Designing a nanobody against the flagellar secretion chaperone FliSB

The site considered here on Pseudomonas aeruginosa FliSB is a helical surface where leucines, a valine and a tyrosine lie among glutamates and arginines. A binder has to cover the nonpolar groups while leaving each charge either a partner or access to water. All structures and binding effects described here come from prediction rather than measurement.

Target sequence: MYAMKAMKQYQQVSIEAQVSDANPHRLIQLLMQGGLERLAQARGAMEREQIPEKGILIGKAIGIIGGLREALDSERGGELAGNLDRLYEYMIARLVEANTSNDTSLLDEVSALLLEVKSGWDGISH

Starting nanobody: QVQLVESGGGLVQAGGSLRLSCAASGFTHPGGILAWFRRAPGKEREFVAAIRWLLGTTYYADSVKGRFTISRDHAKNTVSLQMNSLRPEDTAVYYCAAAEFARPDTIGDPEDYYWGQGTRVTVSA

The two are predicted to dock like this:
Amino acid sequence: MYAMKAMKQYQQVSIEAQVSDANPHRLIQLLMQGGLERLAQARGAMEREQIPEKGILIGKAIGIIGGLREALDSERGGELAGNLDRLYEYMIARLVEANTSNDTSLLDEVSALLLEVKSGWDGISH
Amino acid sequence: QVQLVESGGGLVQAGGSLRLSCAASGFTHPGGILAWFRRAPGKEREFVAAIRWLLGTTYYADSVKGRFTISRDHAKNTVSLQMNSLRPEDTAVYYCAAAEFARPDTIGDPEDYYWGQGTRVTVSA
Repeated sequence: MYAMKAMKQYQQVSIEAQVSDANPHRLIQLLMQGGLERLAQARGAMEREQIPEKGILIGKAIGIIGGLREALDSERGGELAGNLDRLYEYMIARLVEANTSNDTSLLDEVSALLLEVKSGWDGISH
Repeated sequence: QVQLVESGGGLVQAGGSLRLSCAASGFTHPGGILAWFRRAPGKEREFVAAIRWLLGTTYYADSVKGRFTISRDHAKNTVSLQMNSLRPEDTAVYYCAAAEFARPDTIGDPEDYYWGQGTRVTVSA
């Protein structure tokens, strides 16, 4: 029930109304978009030295990526699901480091990777 | 410690094909990139193709799109470049390269890559 787990994580973000009517594929799209938005907001907060706000936004992004991890169906997804799980784990570790170091380049790294994943997800027929 | 060992270079006629291979031992970064660059005589190193190691997303220089195909094999820890419809201007030393990370818009920037020793490809008219 990977979409339901991802949805619970996503309910901590501001686009909750959009997800109430979406199919599972659309729910994952919205979750990924919400993650990208939180990372962009965190980057801006970090640049402006708004440390409490930056920490909250990074925490939300970590929660979203954790939800994406829990939504993976390793039995049906095979090697791709395993690769995505490893990538999501890495992204979370990089976000923790970004938060402690205030290094915007680490936020940019995670954003680029998440966008790459989303681009592949968006290309799947549904 | 990343070690990159290229193989498969040689002499080939124009219109022919060649497959390059790179053994990428020690490369473990989940968000990492494996790439091919080339250097023709008297020119700067230029980007040819790249693949996001885990995701499999591919990137190509415009000059090789449709002719070259990059692929990876996780079990063998290798990245390969299938080069078809070769032209004399493809003559160069080809380098396998690895980066812990590169954004799609900076994937052609050689600054952050680890480099192999290169393998020579000569395309005769």

Numbering is sequential along each chain and follows no antibody scheme. At the start, the binder's CDR1 meets target Y90, its CDR2 spans target N83 to V117 across neighbouring helical stretches, and its CDR3 reaches target E109, A112 and L113. Each design is made from, and compared with, the best one so far, called the incumbent. All edits are to the binder.

1. F101->R + T106->D changes CDR3, where F101 rests against target E109, A112 and L113 and T106 has no lasting contact. Predicted affinity is about the same, so the incumbent stays. Binder R101 forms a salt bridge with target E109, and binder R103 with target D108. These gains may be offset by lost nonpolar contact and by the nearness of R101 to the target's positive R94.

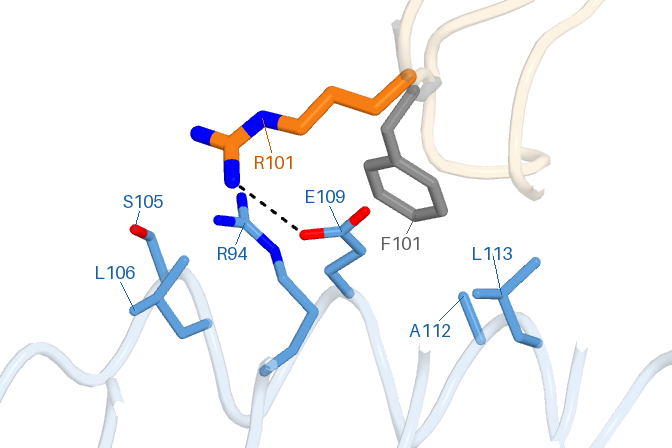
F101->R is shown near target R94, E109, A112 and L113, with the old side chain gray, the new one orange and target residues blue. In every panel, a dashed line is a polar contact in that particular model; a bond that most other predictions lack is treated as absent in the text.

2. P30->Y + R52->L replaces a CDR1 proline touching target Y90 and a CDR2 arginine that lies against target L113 and forms a salt bridge with E116. Predicted affinity is far lower, and the binder cannot be placed reliably. Losing the charge pair is a plausible cause, though the bulky tyrosine could also contribute.

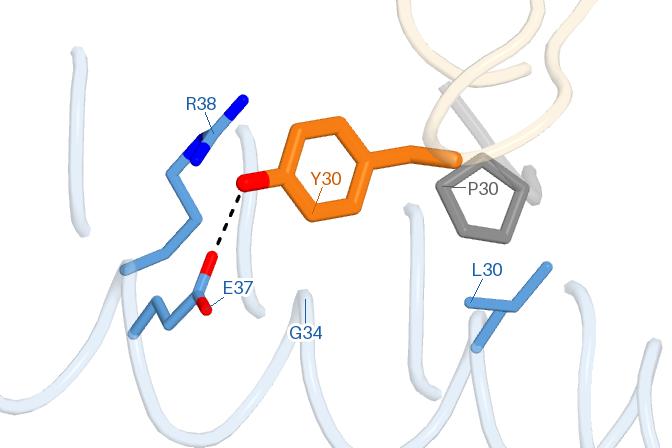
An overlay shows P30->Y with target L30, G34, E37 and R38.

3. L55->V shortens the CDR2 leucine that sits against target L87, E116 and V117. The design has far lower predicted affinity and no dependable binding geometry. Valine is also nonpolar, so this lone edit suggests that the patch needs leucine's reach or shape.

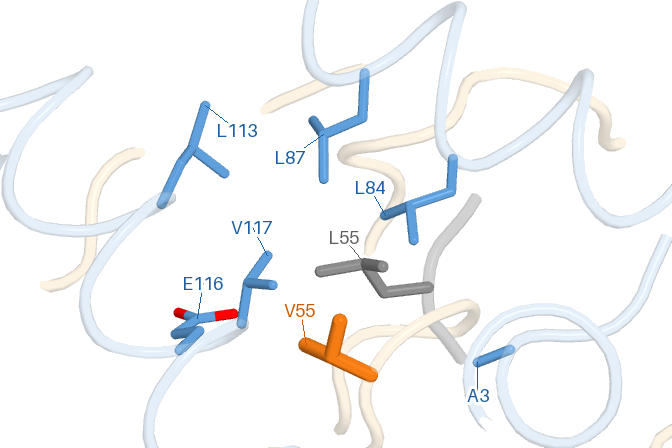
L55->V appears among target L84, L87, L113, E116 and V117.

4. F101->I exchanges the ring covering target E109, A112 and L113 for an aliphatic side chain. Predicted affinity falls far below the incumbent's, and the modelled complex is uncertain. Isoleucine branches next to the backbone, which may suit this loop position poorly.

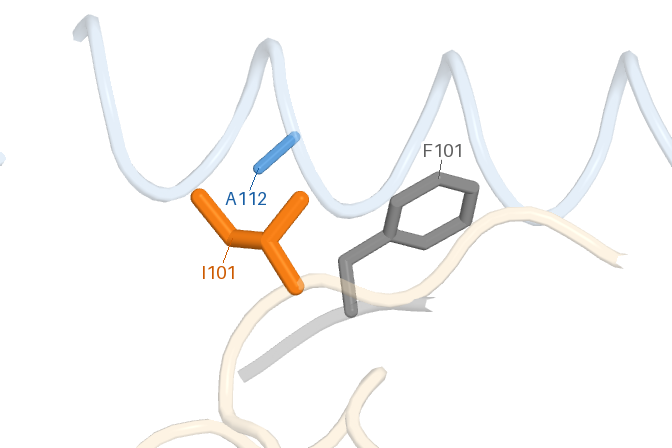
F101->I is drawn in an overlay with target A112.

5. G31->W + L54->N alters CDR1 and CDR2. G31 grazes target L87, Y90 and L113, while L54 leans on target N83 and R86 and hydrogen-bonds to N83 through its backbone. Predicted affinity is far lower, with no trustworthy placement. Tryptophan may be too large, or asparagine too polar to stand in for leucine.

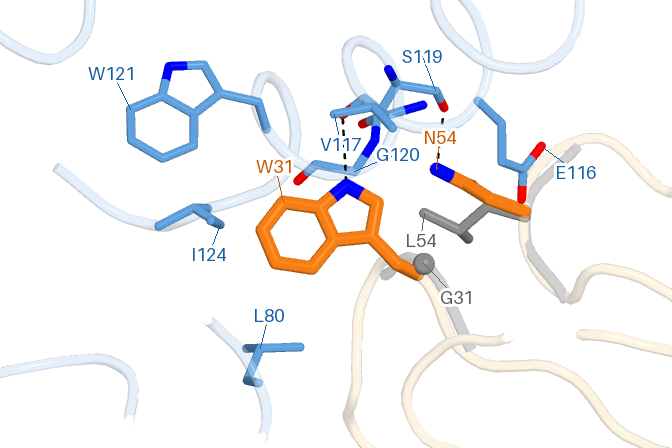
An overlay shows G31->W + L54->N with target L80, E116, V117 and W121.

6. F101->G + D105->N removes the ring from target E109, A112 and L113 and neutralizes a CDR3 aspartate with no regular partner. Predicted affinity is essentially unchanged, and the edits are not kept. The backbones of binder A102 and T28 gain hydrogen bonds to target E109 and R86, respectively. These may compensate for the missing ring and for binder T57 losing target E116.

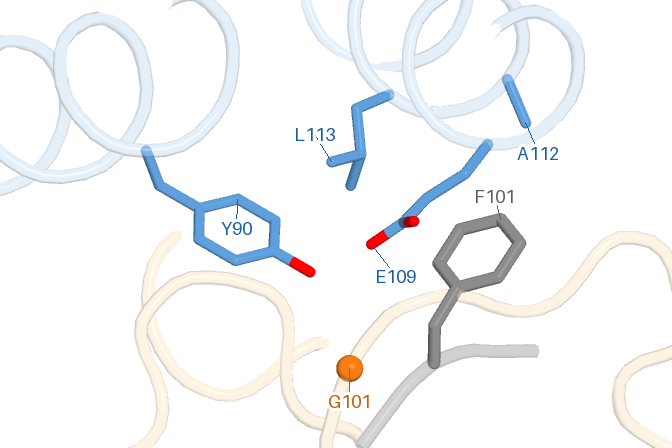
F101->G is seen beside target Y90, E109, A112 and L113.

7. H29->L + L54->S changes a CDR1 histidine without a stable contact and the leucine lying on target N83 and R86. The result is far lower predicted affinity and an unresolved binding mode. Serine probably covers too little of those side chains, although its effect cannot be separated from that of H29->L.

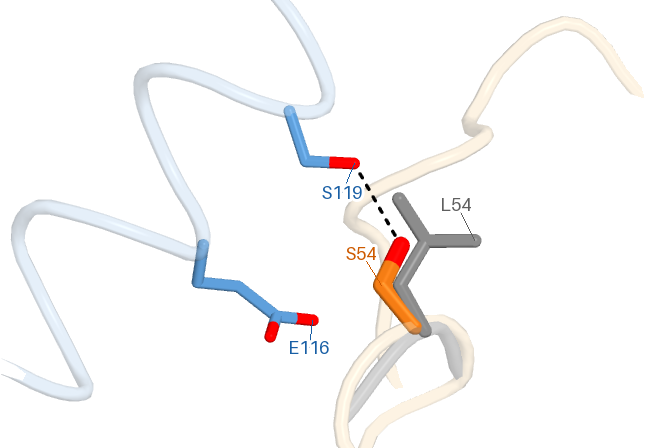
L54->S is overlaid near target E116 and S119.

8. F101->R + T106->N replaces the ring on target E109, A112 and L113, along with a threonine that stays clear of the target. Predicted affinity holds about level, and the incumbent remains. Binder R101 approaches the like-charged target R94, while binder A102 and P104 pick up target E109, L113 and A112. The loop seems to trade contacts without net gain.

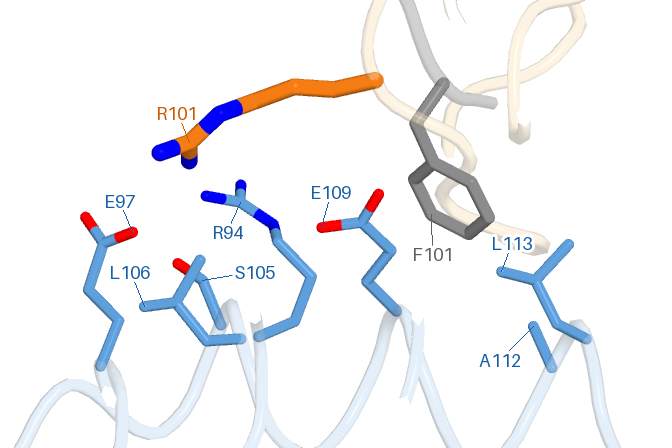
F101->R is shown with target R94, E97, E109 and L113.

9. I33->A + F101->R trims a CDR1 residue that has no persistent contact and again replaces the ring on target E109, A112 and L113. There is little change in predicted affinity, and neither edit is kept. Binder R101 lies against target E109 and R94, so attraction and repulsion may roughly cancel.

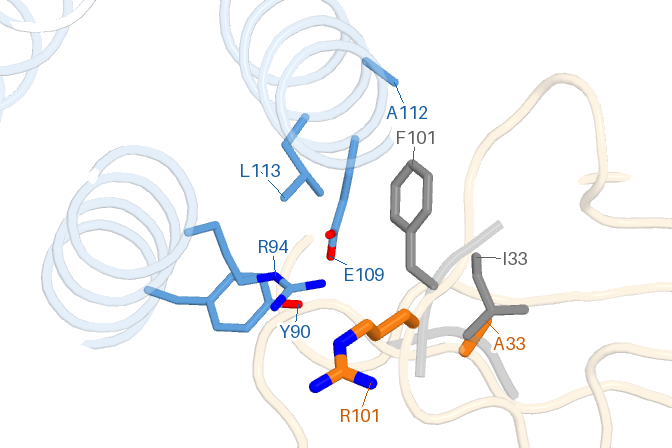
I33->A + F101->R is drawn with target Y90, R94, E109 and L113.

10. R103->Y replaces a CDR3 arginine that has no consistent hold on the target. Predicted affinity is higher, and this design becomes the incumbent. Binder Y103 settles against target D108 and A112. Alanine's small side chain probably leaves room for a flat ring to lie on the helix, extending the interface.

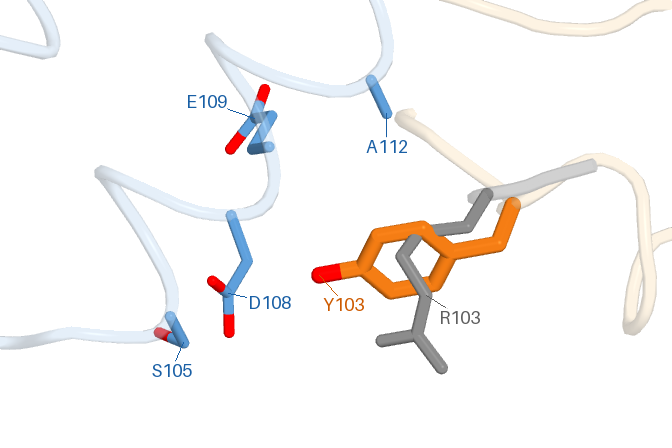
R103->Y appears beside target S105, D108, E109 and A112.

11. L54->Y + Y103->I changes the leucine on target N83 and R86 and the tyrosine on target D108 and A112. Predicted affinity is far lower, and no reliable complex emerges. A ring may crowd position 54, and isoleucine may lack the flat face useful at 103. Either could account for the loss.

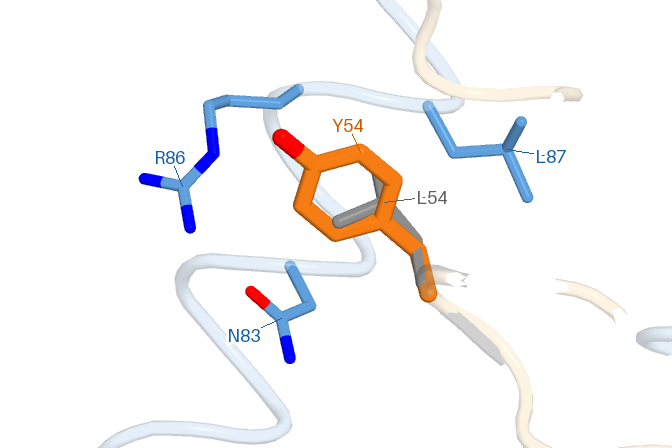
L54->Y is shown against target N83, R86 and L87.

12. F101->G, now alone, strips away the side chain touching target E109, A112 and L113. Predicted affinity drops sharply, leaving the binder's position uncertain. Design 6 tolerates this glycine, but it has binder R103 and N105. The cost of a flexible residue here apparently depends on the rest of the loop.

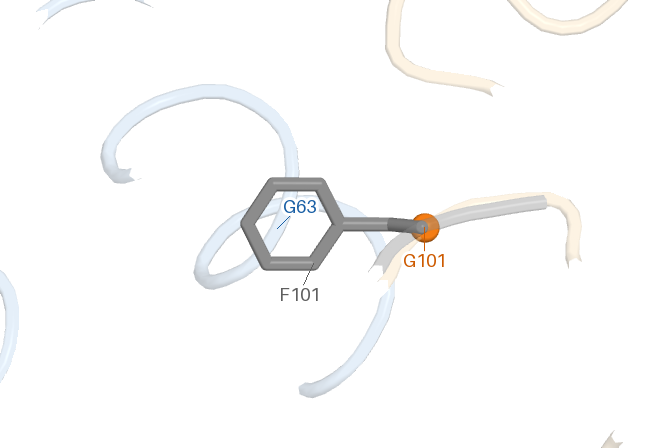
An overlay shows F101->G with target G63.

13. G31->A + L54->S adds a methyl where glycine skims target L87, Y90 and L113, and shrinks the leucine on target N83 and R86. Predicted affinity is lower. The binder docks differently, with its A31 on target L27 and its S54 against target A22 and P24, making a backbone hydrogen bond to target Y10. Losing leucine may loosen the original arrangement, though neither edit is isolated.

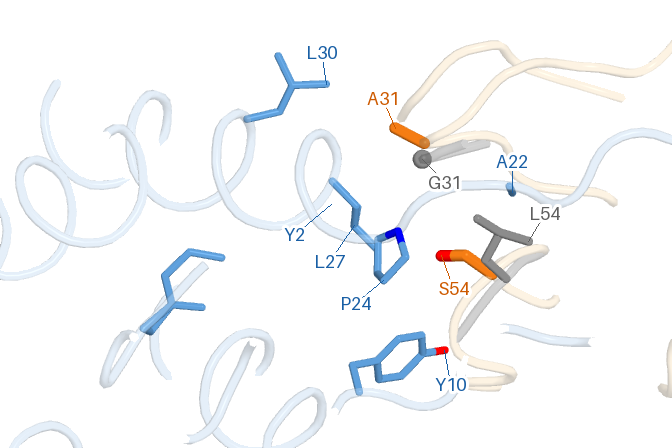
G31->A + L54->S is overlaid with target Y10, A22, P24 and L27.

14. L54->I + F101->G reshapes the side chain on target N83 and R86 and removes the one on target E109, A112 and L113. This gives far lower predicted affinity and no credible placement. Since the glycine alone does the same in design 12, little can be learned about isoleucine.

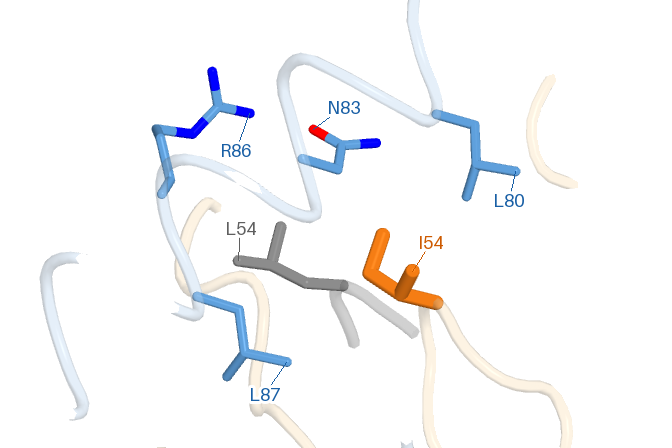
L54->I is drawn near target L80, N83, R86 and L87.

15. G31->A + P104->F enlarges two residues in faint contact: G31 near target L87, Y90 and L113, and CDR3's P104 near target E116. Predicted affinity is slightly higher, and both edits join the incumbent. Binder A31 presses on target Y90 and L113, and binder F104 on target E116. Binder Y103 gains a hydrogen bond to the backbone of target E109, while binder Y59 loses its bond to E116. Better filling of gaps may narrowly outweigh that loss.

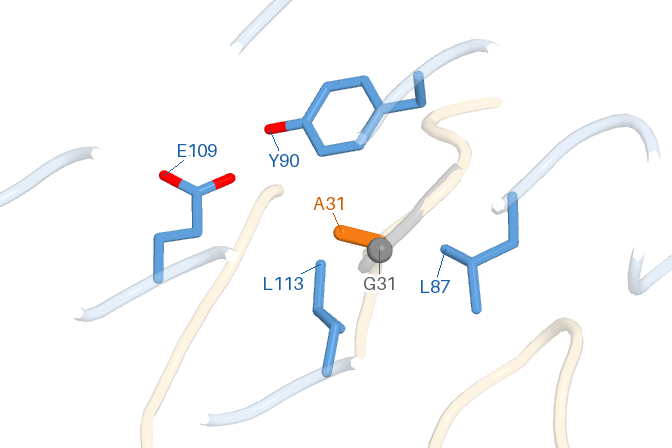
G31->A appears among target L87, Y90, E109 and L113.

16. A31->G + D112->Y withdraws the methyl from target Y90 and L113 and replaces a CDR3 aspartate that lacks a stable target contact. Predicted affinity is far lower, and the docking is unreliable. Earlier incumbents manage with glycine, so the lost methyl seems an incomplete explanation. Binder D112 may help shape the loop.

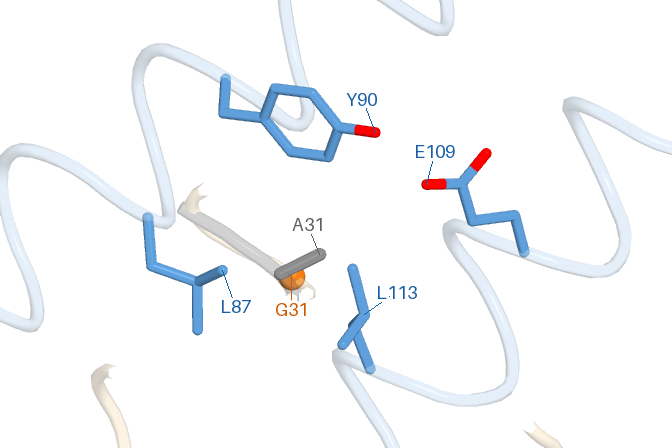
A31->G is shown with target L87, Y90, E109 and L113.

17. F101->R + G108->R puts arginines in place of the ring now touching target E109 and L113 and a CDR3 glycine with no lasting contact. Predicted affinity is higher, and the incumbent takes both edits. Binder R101 lies on target E109, still near R94, and binder R108 finds no fixed partner. Binder Y103 shifts its hydrogen bond to the side chain of target E109, and binder Y59 regains target E116 as F104 leaves it. Added positive charge may suit this acidic stretch, but neither edit can take sole credit.

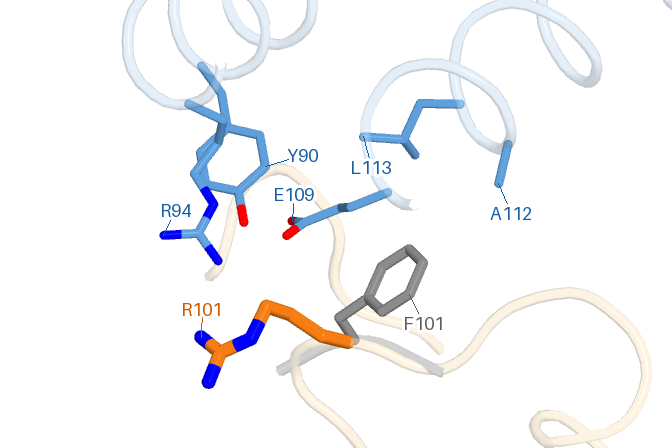
F101->R is seen among target Y90, R94, E109, A112 and L113.

18. F104->M substitutes a flexible chain for the ring that now rests on target A112 and L115. Predicted affinity is lower, so the incumbent stands. Binder M104 only brushes target A112, and binder Y103 loses both its contact with A112 and its hydrogen bond to target E109. The phenylalanine probably supplies nonpolar contact and steadies its neighbour.

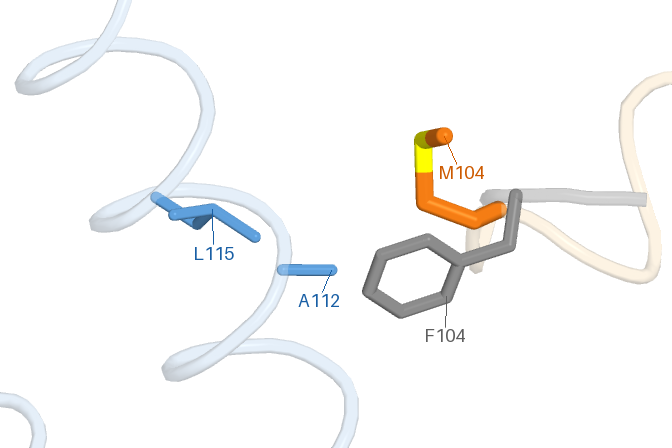
F104->M is drawn beside target A112 and L115.

The best overall is design 17, which carries G31->A + F101->R + R103->Y + P104->F + G108->R. Its predicted affinity is far higher than the starting nanobody's, and its interface is modelled with moderate confidence.

Final nanobody: QVQLVESGGGLVQAGGSLRLSCAASGFTHPAGILAWFRRAPGKEREFVAAIRWLLGTTYYADSVKGRFTISRDHAKNTVSLQMNSLRPEDTAVYYCAAAERAYFDTIRDPEDYYWGQGTRVTVSA

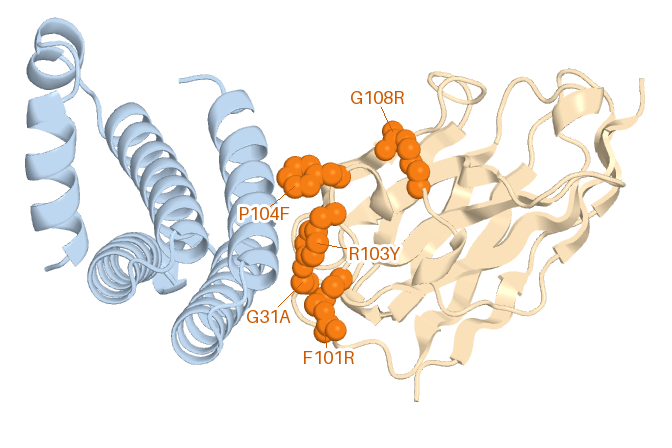
The whole final complex is shown with the target pale blue, the binder pale orange and the side chains that differ from the start as orange spheres.

For this target, the predictions favor preserving CDR2. Binder L55 covers target L87 and V117, binder L54 lies on target N83 and R86, and binder R52, T57 and Y59 offer target E116 a positive charge and hydrogen bonds. Framework H74 adds a hydrogen bond to target E79. In CDR1, they favor compact side chains, with binder P30 and A31 against target Y90 and A31 also reaching target L113.

In CDR3, the predictions favor aromatic rings: tyrosine at 103 to cover target A112 and L113 and bond to E109, and phenylalanine at 104 over target A112 and L115. Arginine at 101, beside target E109, is part of a gain only when introduced with binder R108 into a design that has both rings.

The changes to avoid are valine at binder position 55, isoleucine at 101, methionine at 104, and glycine alone at 101 once Y103 is present. Every design that replaces binder R52 or L54 also has lower predicted affinity, although each carries a second edit, so keeping both is the more cautious choice.